Q: A histidine projecting from a helix, beside a strand open to backbone pairing, marks this site on an acyl-CoA thioester hydrolase from Eubacteriales.

The target is: MAAITDCEHLVQYYETDQMGVVHHSNYIRWFEEARTQLFEELGLGYKGMEEMGIISPVVGLTAKYKTMAKYCDTVVIRAEITRYTGVRFDIKYTIFDKETEQVRCTGTSEHCFINREGKVISMQKEKPVEHARFDELVNGKKG

The starting minibinder, of 73 residues, is: GSLVIFAEMKRALENGEPVSFKVITRSAEKAARIFDDYMEPAHRFPDYMDGEVRLRFRDGEYTVTLKAEPKKN

This is the structural model for those sequences.
Amino acid sequence: MAAITDCEHLVQYYETDQMGVVHHSNYIRWFEEARTQLFEELGLGYKGMEEMGIISPVVGLTAKYKTMAKYCDTVVIRAEITRYTGVRFDIKYTIFDKETEQVRCTGTSEHCFINREGKVISMQKEKPVEHARFDELVNGKKG
Amino acid sequence: GSLVIFAEMKRALENGEPVSFKVITRSAEKAARIFDDYMEPAHRFPDYMDGEVRLRFRDGEYTVTLKAEPKKN
């Protein structure tokens, strides 16, 4: 099971301006959609984590725009977990046009883990079973 | 706002110089608004400018930056 996913998205009318150009804020929403899909596919979905009292807020975010997406385009948002330490994880994003493969946007996000009180936690200490699964998914195939 | 950022990016492009903007705030809401405000101009010039918008939260503060420079020929 790889720590990467491709999330397809058909650009919607309400995501565009009068000229049919995607409003820039939607690229960050698309990052989140792909991230959510990735964690669901890995069995580490946010709802299940929240029920255990774990939230993983964004503590870093970058975006670089390459080309503009437009109404009726289908884009692919590729999200890959590139780092996991038990206290942090990082994701890399590439958004490209499904048909032409032209890159629209690239980015990264950095995340930590907090409890319901908002305190930063170590997954290894607080949730060792979940930590072992996460660590294996990201780091365990590099033997 | 966005109009000031557009004017400064246009000036930097005309002069062949880099430009940067930075705000630090403890407000998540303000940080999100500024990130959005920086993204619009960064998004409008991809053929001419290499632009990156970054948001980071550290030690109770959000830092939002836009860094842009003309693309090399």

How do they meet?

A: The binder's second helix lies against that histidine, target His24, while its second strand pairs with target Val59, Leu61 and Ala63. All structures and binding verdicts here are computed, not measured. Each round alters the working design, the best so far, and only improvements carry forward.

Q: Binder Glu40, on the helix, touches target His24, and binder Arg56, on the strand, forms a salt bridge with target Glu110. Does Glu40→Asp/Arg56→Tyr reduce the binder's hold?

A: Yes, the predicted hold is reduced, and no reliable pose emerges. Losing the salt bridge may matter, as may aspartate's shorter reach.

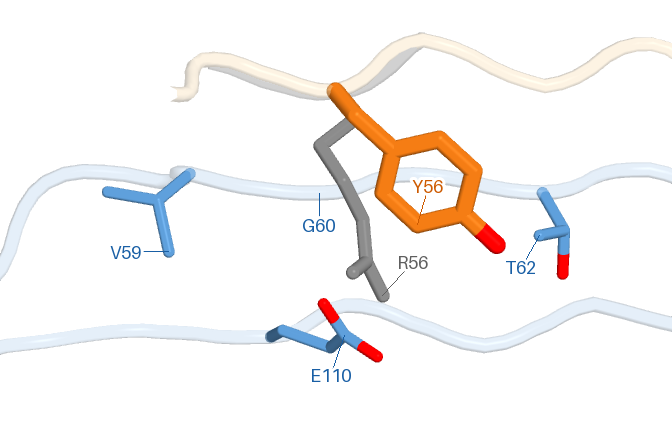
Arg56→Tyr near target Val59, Thr62 and Glu110, with the old side chain gray, the new one orange and target residues blue. The close-ups each come from a single predicted structure, whose polar contacts are dashed; the discussion ignores those that don't recur across predictions.

Q: On the binder's strand, Glu52 lies against target Thr62 and Lys64, and Val53 pairs with target Ala63. Would Glu52→Phe/Val53→Glu be a gain or a loss?

A: A large predicted loss, with the binder's placement uncertain. Plausibly, removing an acid beside a lysine and partly burying another are both costly.

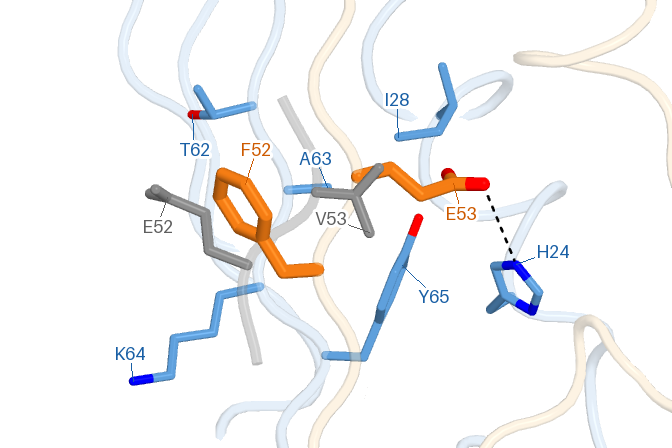
Glu52→Phe/Val53→Glu with target His24, Thr62, Ala63 and Lys64.

Q: Returning to the contacts with target His24 and Glu110, is complex formation favoured or disfavoured by Glu40→Leu/Arg56→Lys?

A: Neither, as modelled. Binder Leu40 still rests on the histidine, and Lys56 keeps the salt bridge, though near the like charge of target Arg88. Both seem adequate substitutes, but neither is kept.

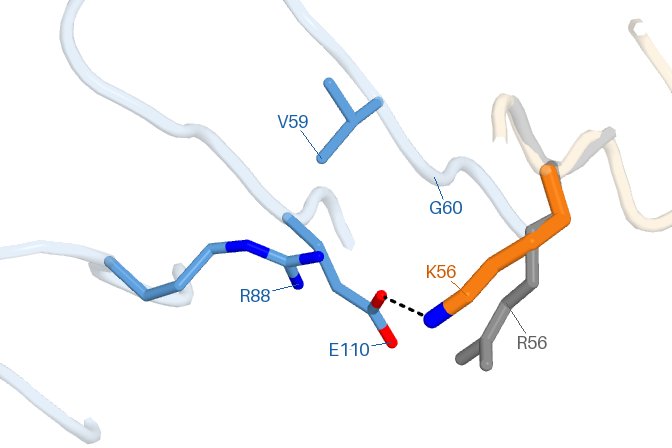
Arg56→Lys with target Arg88 and Glu110.

Q: Binder Pro46, in a loop, touches target Lys66. With the histidine's neighbour also changed, is Glu40→Asp/Pro46→Val a stronger or a weaker binder?

A: A weaker one, by prediction. Without a dependable pose, contacts cannot explain it, though proline's rigidity may be missed.

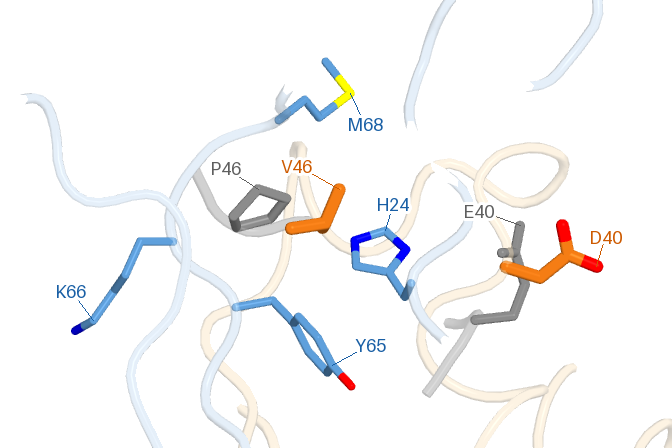
Glu40→Asp/Pro46→Val with target His24, Tyr65, Lys66 and Met68.

Q: Binder Val53 and Phe57 pair with target Ala63 and Val59, and the ring also leans on Val59. Does Val53→Glu/Phe57→Leu loosen the hold?

A: Yes, the computed hold is looser and the pose unsettled. Both pairs containing Glu53 have now fared badly, suggesting that a charge suits this position poorly.

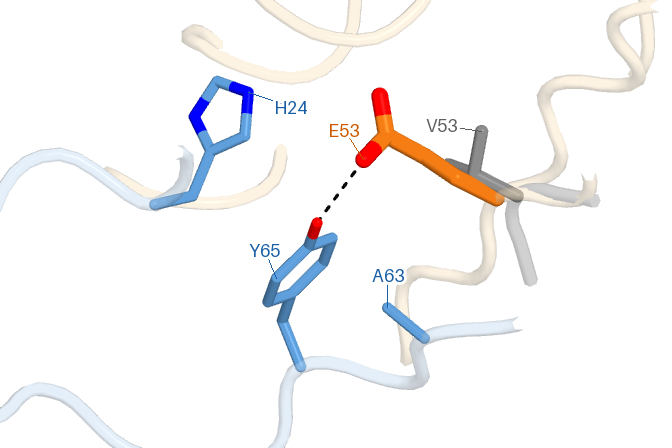
Val53→Glu with target His24, Ala63 and Tyr65.

Q: Would Glu40→Pro/Phe57→Asn, at the contacts with target His24 and Val59, be a gain or a loss?

A: A predicted loss, leaving no trustworthy contacts. Proline tends to disrupt helices, and asparagine is a poor partner for valine, so either could be responsible.

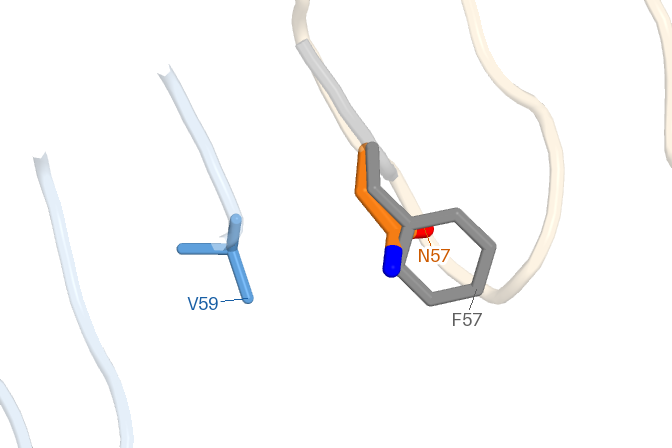
Phe57→Asn with target Val59.

Q: Binder Ala42, on the helix, grazes target Tyr65, and binder Leu55 pairs with target Leu61. Is complex formation favoured or disfavoured by Ala42→Val/Leu55→Tyr?

A: Neither; modelled formation is about unchanged. Val42 still only grazes, while Tyr55 keeps the backbone bond and adds packing against the target leucine. Extra bulk appears tolerated but unrewarded.

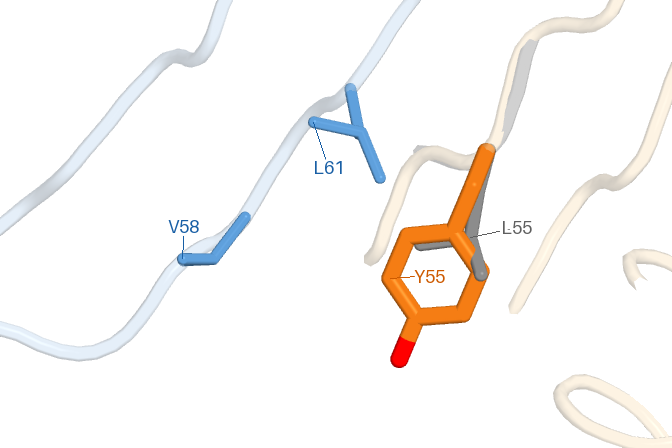
Leu55→Tyr with target Val58 and Leu61.

Q: Binder Phe35, on the helix, sits against target Ile28 and Leu61, and binder Glu52 against target Thr62 and Lys64. Is Phe35→Leu/Glu52→Asp stronger or weaker?

A: It is expected to be weaker, and its pose is unresolved. Both side chains shrink and may fall short of their partners.

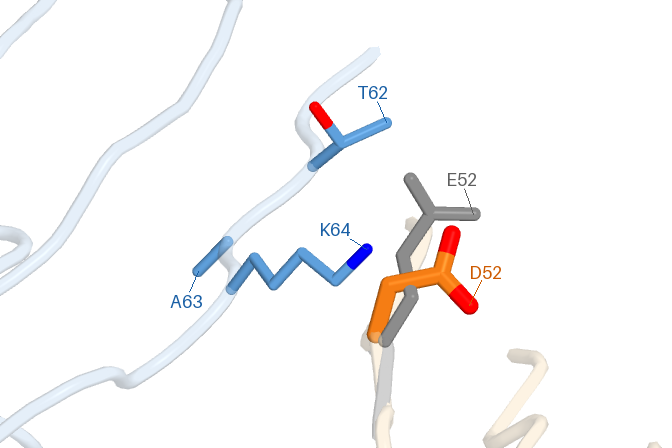
Glu52→Asp with target Thr62, Ala63 and Lys64.

Q: Does Glu52→Asp/Phe57→Met, at the strand's contacts with target Thr62, Lys64 and Val59, reduce the hold?

A: Yes, the predicted hold drops, again without a reliable pose. Asp52 is shared with the previous round, which makes it suspect, although it is never changed alone.

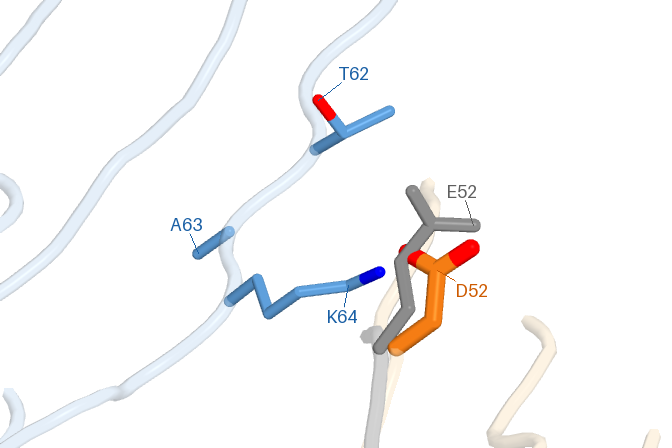
Glu52→Asp beside target Thr62, Ala63 and Lys64.

Q: Binder Phe35 meets target Ile28 and Leu61, and binder Pro46 meets target Lys66. Would Phe35→Trp/Pro46→Gln be a gain or a loss?

A: A large predicted gain, and this becomes the working design. Trp35 keeps the old contacts and extends to target Thr62 and Ala63. Gln46 lies along target Tyr65, Thr67 and Met68, hydrogen-bonding to the backbone of Thr67 and Met68. The broader ring and the new amide could both contribute.

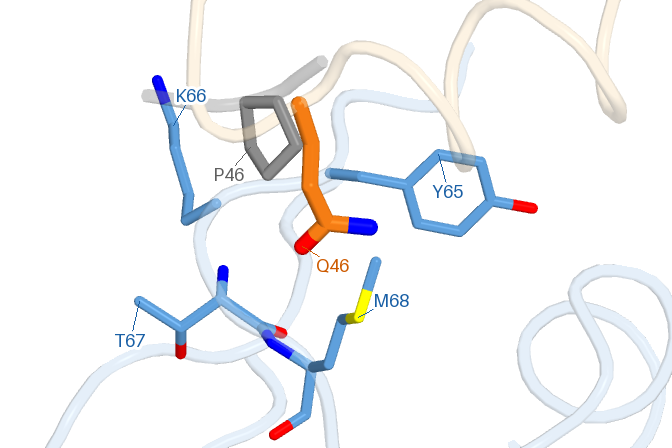
Pro46→Gln with target Tyr65, Lys66, Thr67 and Met68.

Q: Is complex formation favoured or disfavoured by Glu40→Tyr/Glu52→Tyr, replacing the acids against target His24, Thr62 and Lys64?

A: Strongly disfavoured in the prediction. Tyr40 only brushes target His24, and Tyr52 hardly meets target Ala63 and Lys64. Binder Trp35 also loses target Thr62, and Gln46 its bond to target Met68, suggesting that the rings unseat the wider interface.

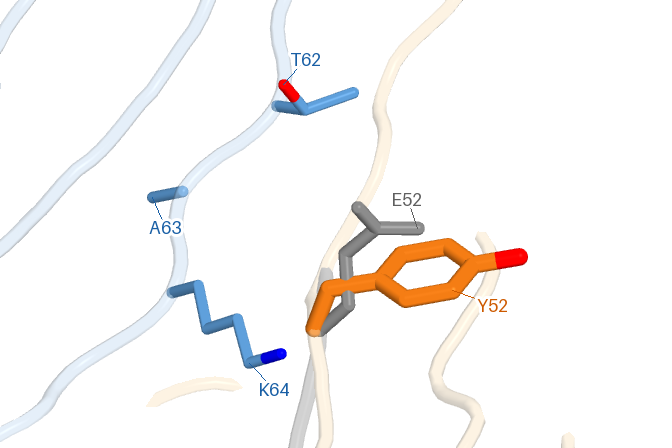
Glu52→Tyr with target Thr62, Ala63 and Lys64.

Q: Binder Ser20, on the first strand, has no lasting contact, while Met39, on the helix, presses against target His24, Ile28, Ala63 and Tyr65. Is Ser20→Ala/Met39→Ser stronger or weaker?

A: Much stronger by prediction, so both replacements join the working design. Ser39 still touches target His24 and Tyr65 and now hydrogen-bonds to that tyrosine. Binder Gln46 trades its backbone bond with target Met68 for one with Lys66, and binder His43 loses its bond to target Val22. Since Ala20 makes no steady contact, the likelier cause is a small polar residue at 39 letting the helix settle, though that is not isolated.

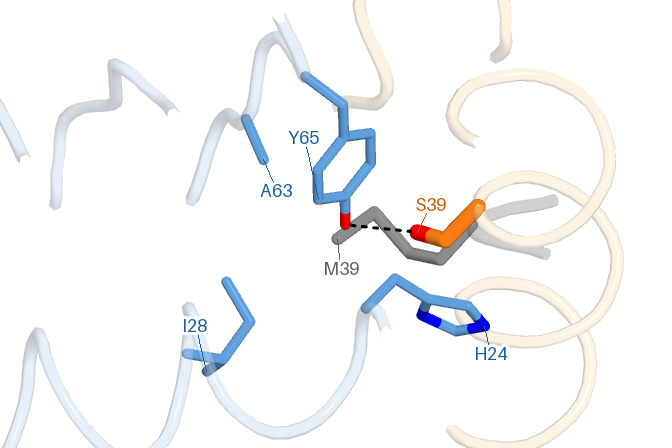
Met39→Ser with target His24, Ile28, Ala63 and Tyr65.

Q: Binder Trp35 covers target Ile28 and Leu61 through Ala63, and Gly51, on the pairing strand, skims target Ala63 through Tyr65. Does Trp35→Phe/Gly51→Ala reduce the hold?

A: No, the modelled hold is about the same. Phe35 gives up target Thr62, Ala51 skims only target Ala63 and Lys64, and binder Asp36 leaves target His24. Tryptophan seems dispensable here, hinting that Gln46 mattered more in their shared round.

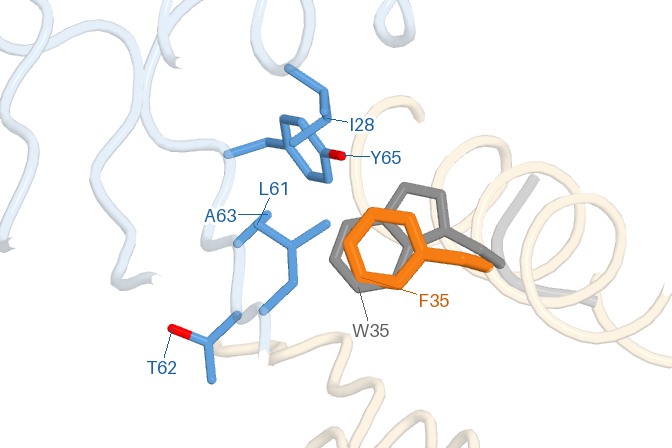
Trp35→Phe with target Ile28, Leu61, Thr62 and Ala63.

Q: Binder Ile5, in the first helix, and Lys67, in the third strand, lack steady target contacts. Would Ile5→Val/Lys67→Glu be a gain or a loss?

A: Neither, as computed. The new residues also stay off the target, which probably explains it.

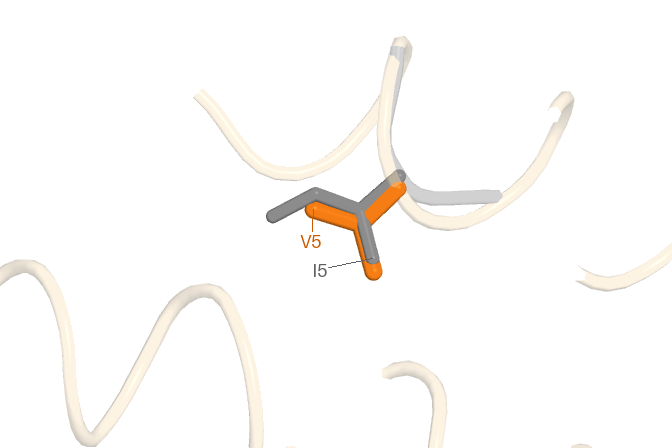
Ile5→Val, with no target residue near enough to draw.

Q: Binder Glu40 now hydrogen-bonds to target His24, and Glu52 still lies on target Thr62 and Lys64. Is complex formation favoured or disfavoured by Glu40→Ala/Glu52→Ala?

A: Disfavoured, by prediction. Ala40 scarcely reaches the histidine, and Ala52 retains only the lysine. Binder Asp36 picks up a hydrogen bond to target His24, apparently too little to replace the longer side chains.

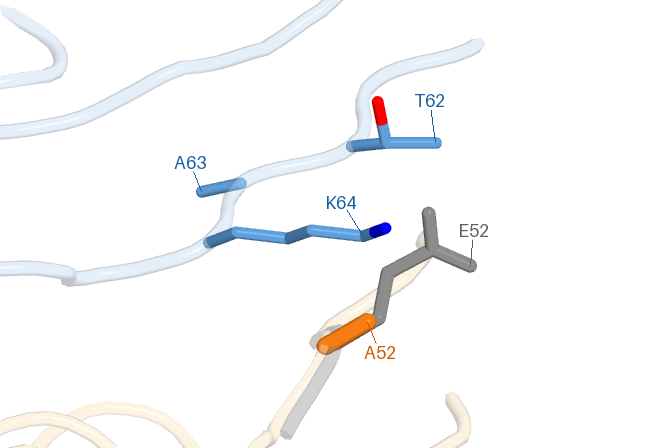
Glu52→Ala with target Thr62, Ala63 and Lys64.

Q: Is Trp35→Phe/Phe57→Leu, changing the rings against target Ile28, Leu61 and Val59, stronger or weaker than the working design?

A: Neither; it is expected to bind equivalently. Phe35 again loses target Thr62, and binder Asp36 leaves the histidine. Leu57 preserves both backbone pairing and packing with target Val59, which points toward Glu53 as the trouble in Val53→Glu/Phe57→Leu, although the background differs.

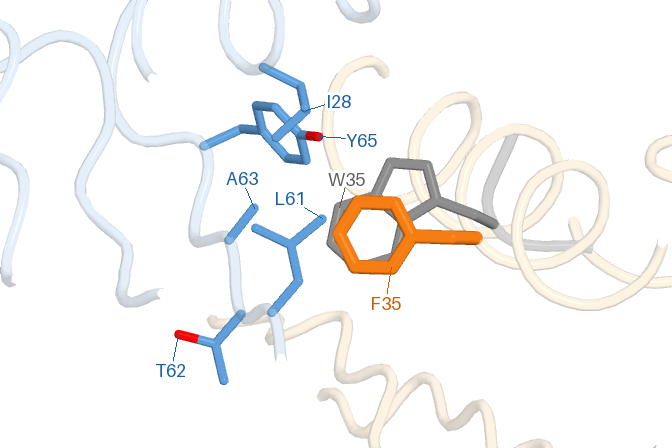
Trp35→Phe beside target Ile28, Leu61, Ala63 and Tyr65.

Q: Binder Asp47, in the loop, has no steady partner, and Gly51 skims target Ala63 through Tyr65. Does Asp47→Gly/Gly51→Ala weaken the hold?

A: No, the predicted hold is essentially unaffected. Gly47 stays clear and Ala51 still skims, while binder Gln46 shifts a backbone bond from target Lys66 to Met68. Those bonds may be interchangeable.

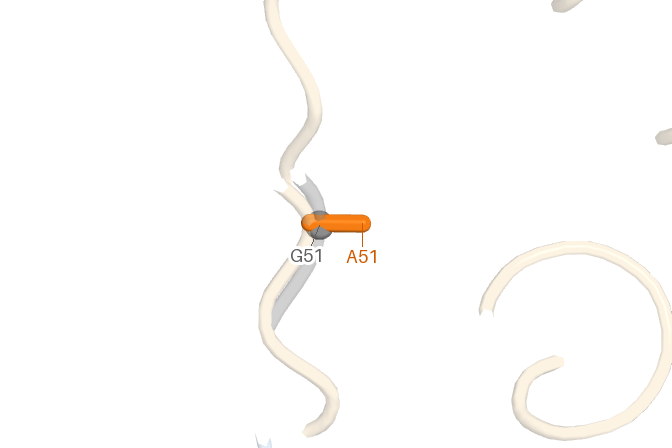
Gly51→Ala, with no target residue close enough to be shown.

Q: Which design comes out best overall?

A: The one carrying Ser20→Ala/Phe35→Trp/Met39→Ser/Pro46→Gln, predicted to bind far better than the start, with a confidently modelled interface.

Its sequence is: GSLVIFAEMKRALENGEPVAFKVITRSAEKAARIWDDYSEPAHRFQDYMDGEVRLRFRDGEYTVTLKAEPKKN

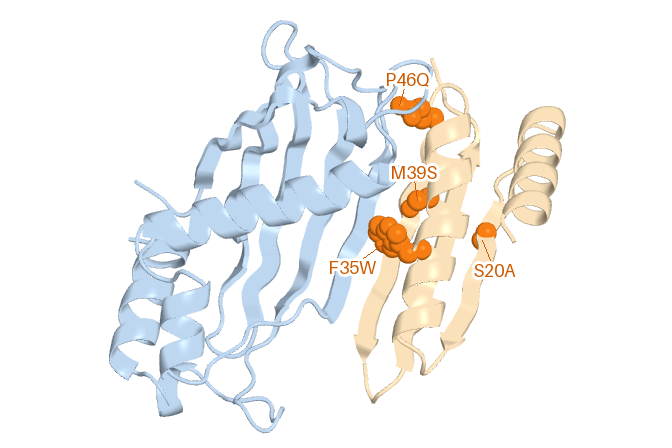
The whole final complex, target pale blue and binder pale orange, with side chains that differ from the start as orange spheres.

Q: What does this target want from a binder?

A: The predictions favour a strand whose residues 53, 55 and 57 pair with the backbone of target Ala63, Leu61 and Val59. Their side chains are best kept largely hydrophobic: valine at 53, leucine or tyrosine at 55, phenylalanine or leucine at 57. Alongside belong glutamate at 52, against target Thr62 and Lys64, and a positive residue at 56 for target Glu110.

On the binder's helix, they favour an aromatic at 35 over target Ile28 and Leu61, probably serine at 39 for target Tyr65, and glutamate at 40 against target His24, where leucine also serves in the starting design. Binder His43 sits against both of those target rings but is never varied. In the loop, glutamine at 46 appears well suited to the target backbone from Lys66 to Met68.

They discourage an acid at binder position 53, replacing Glu52, and aspartate, alanine, proline or tyrosine at 40. Because every replacement comes paired with another, each single-position preference remains an inference.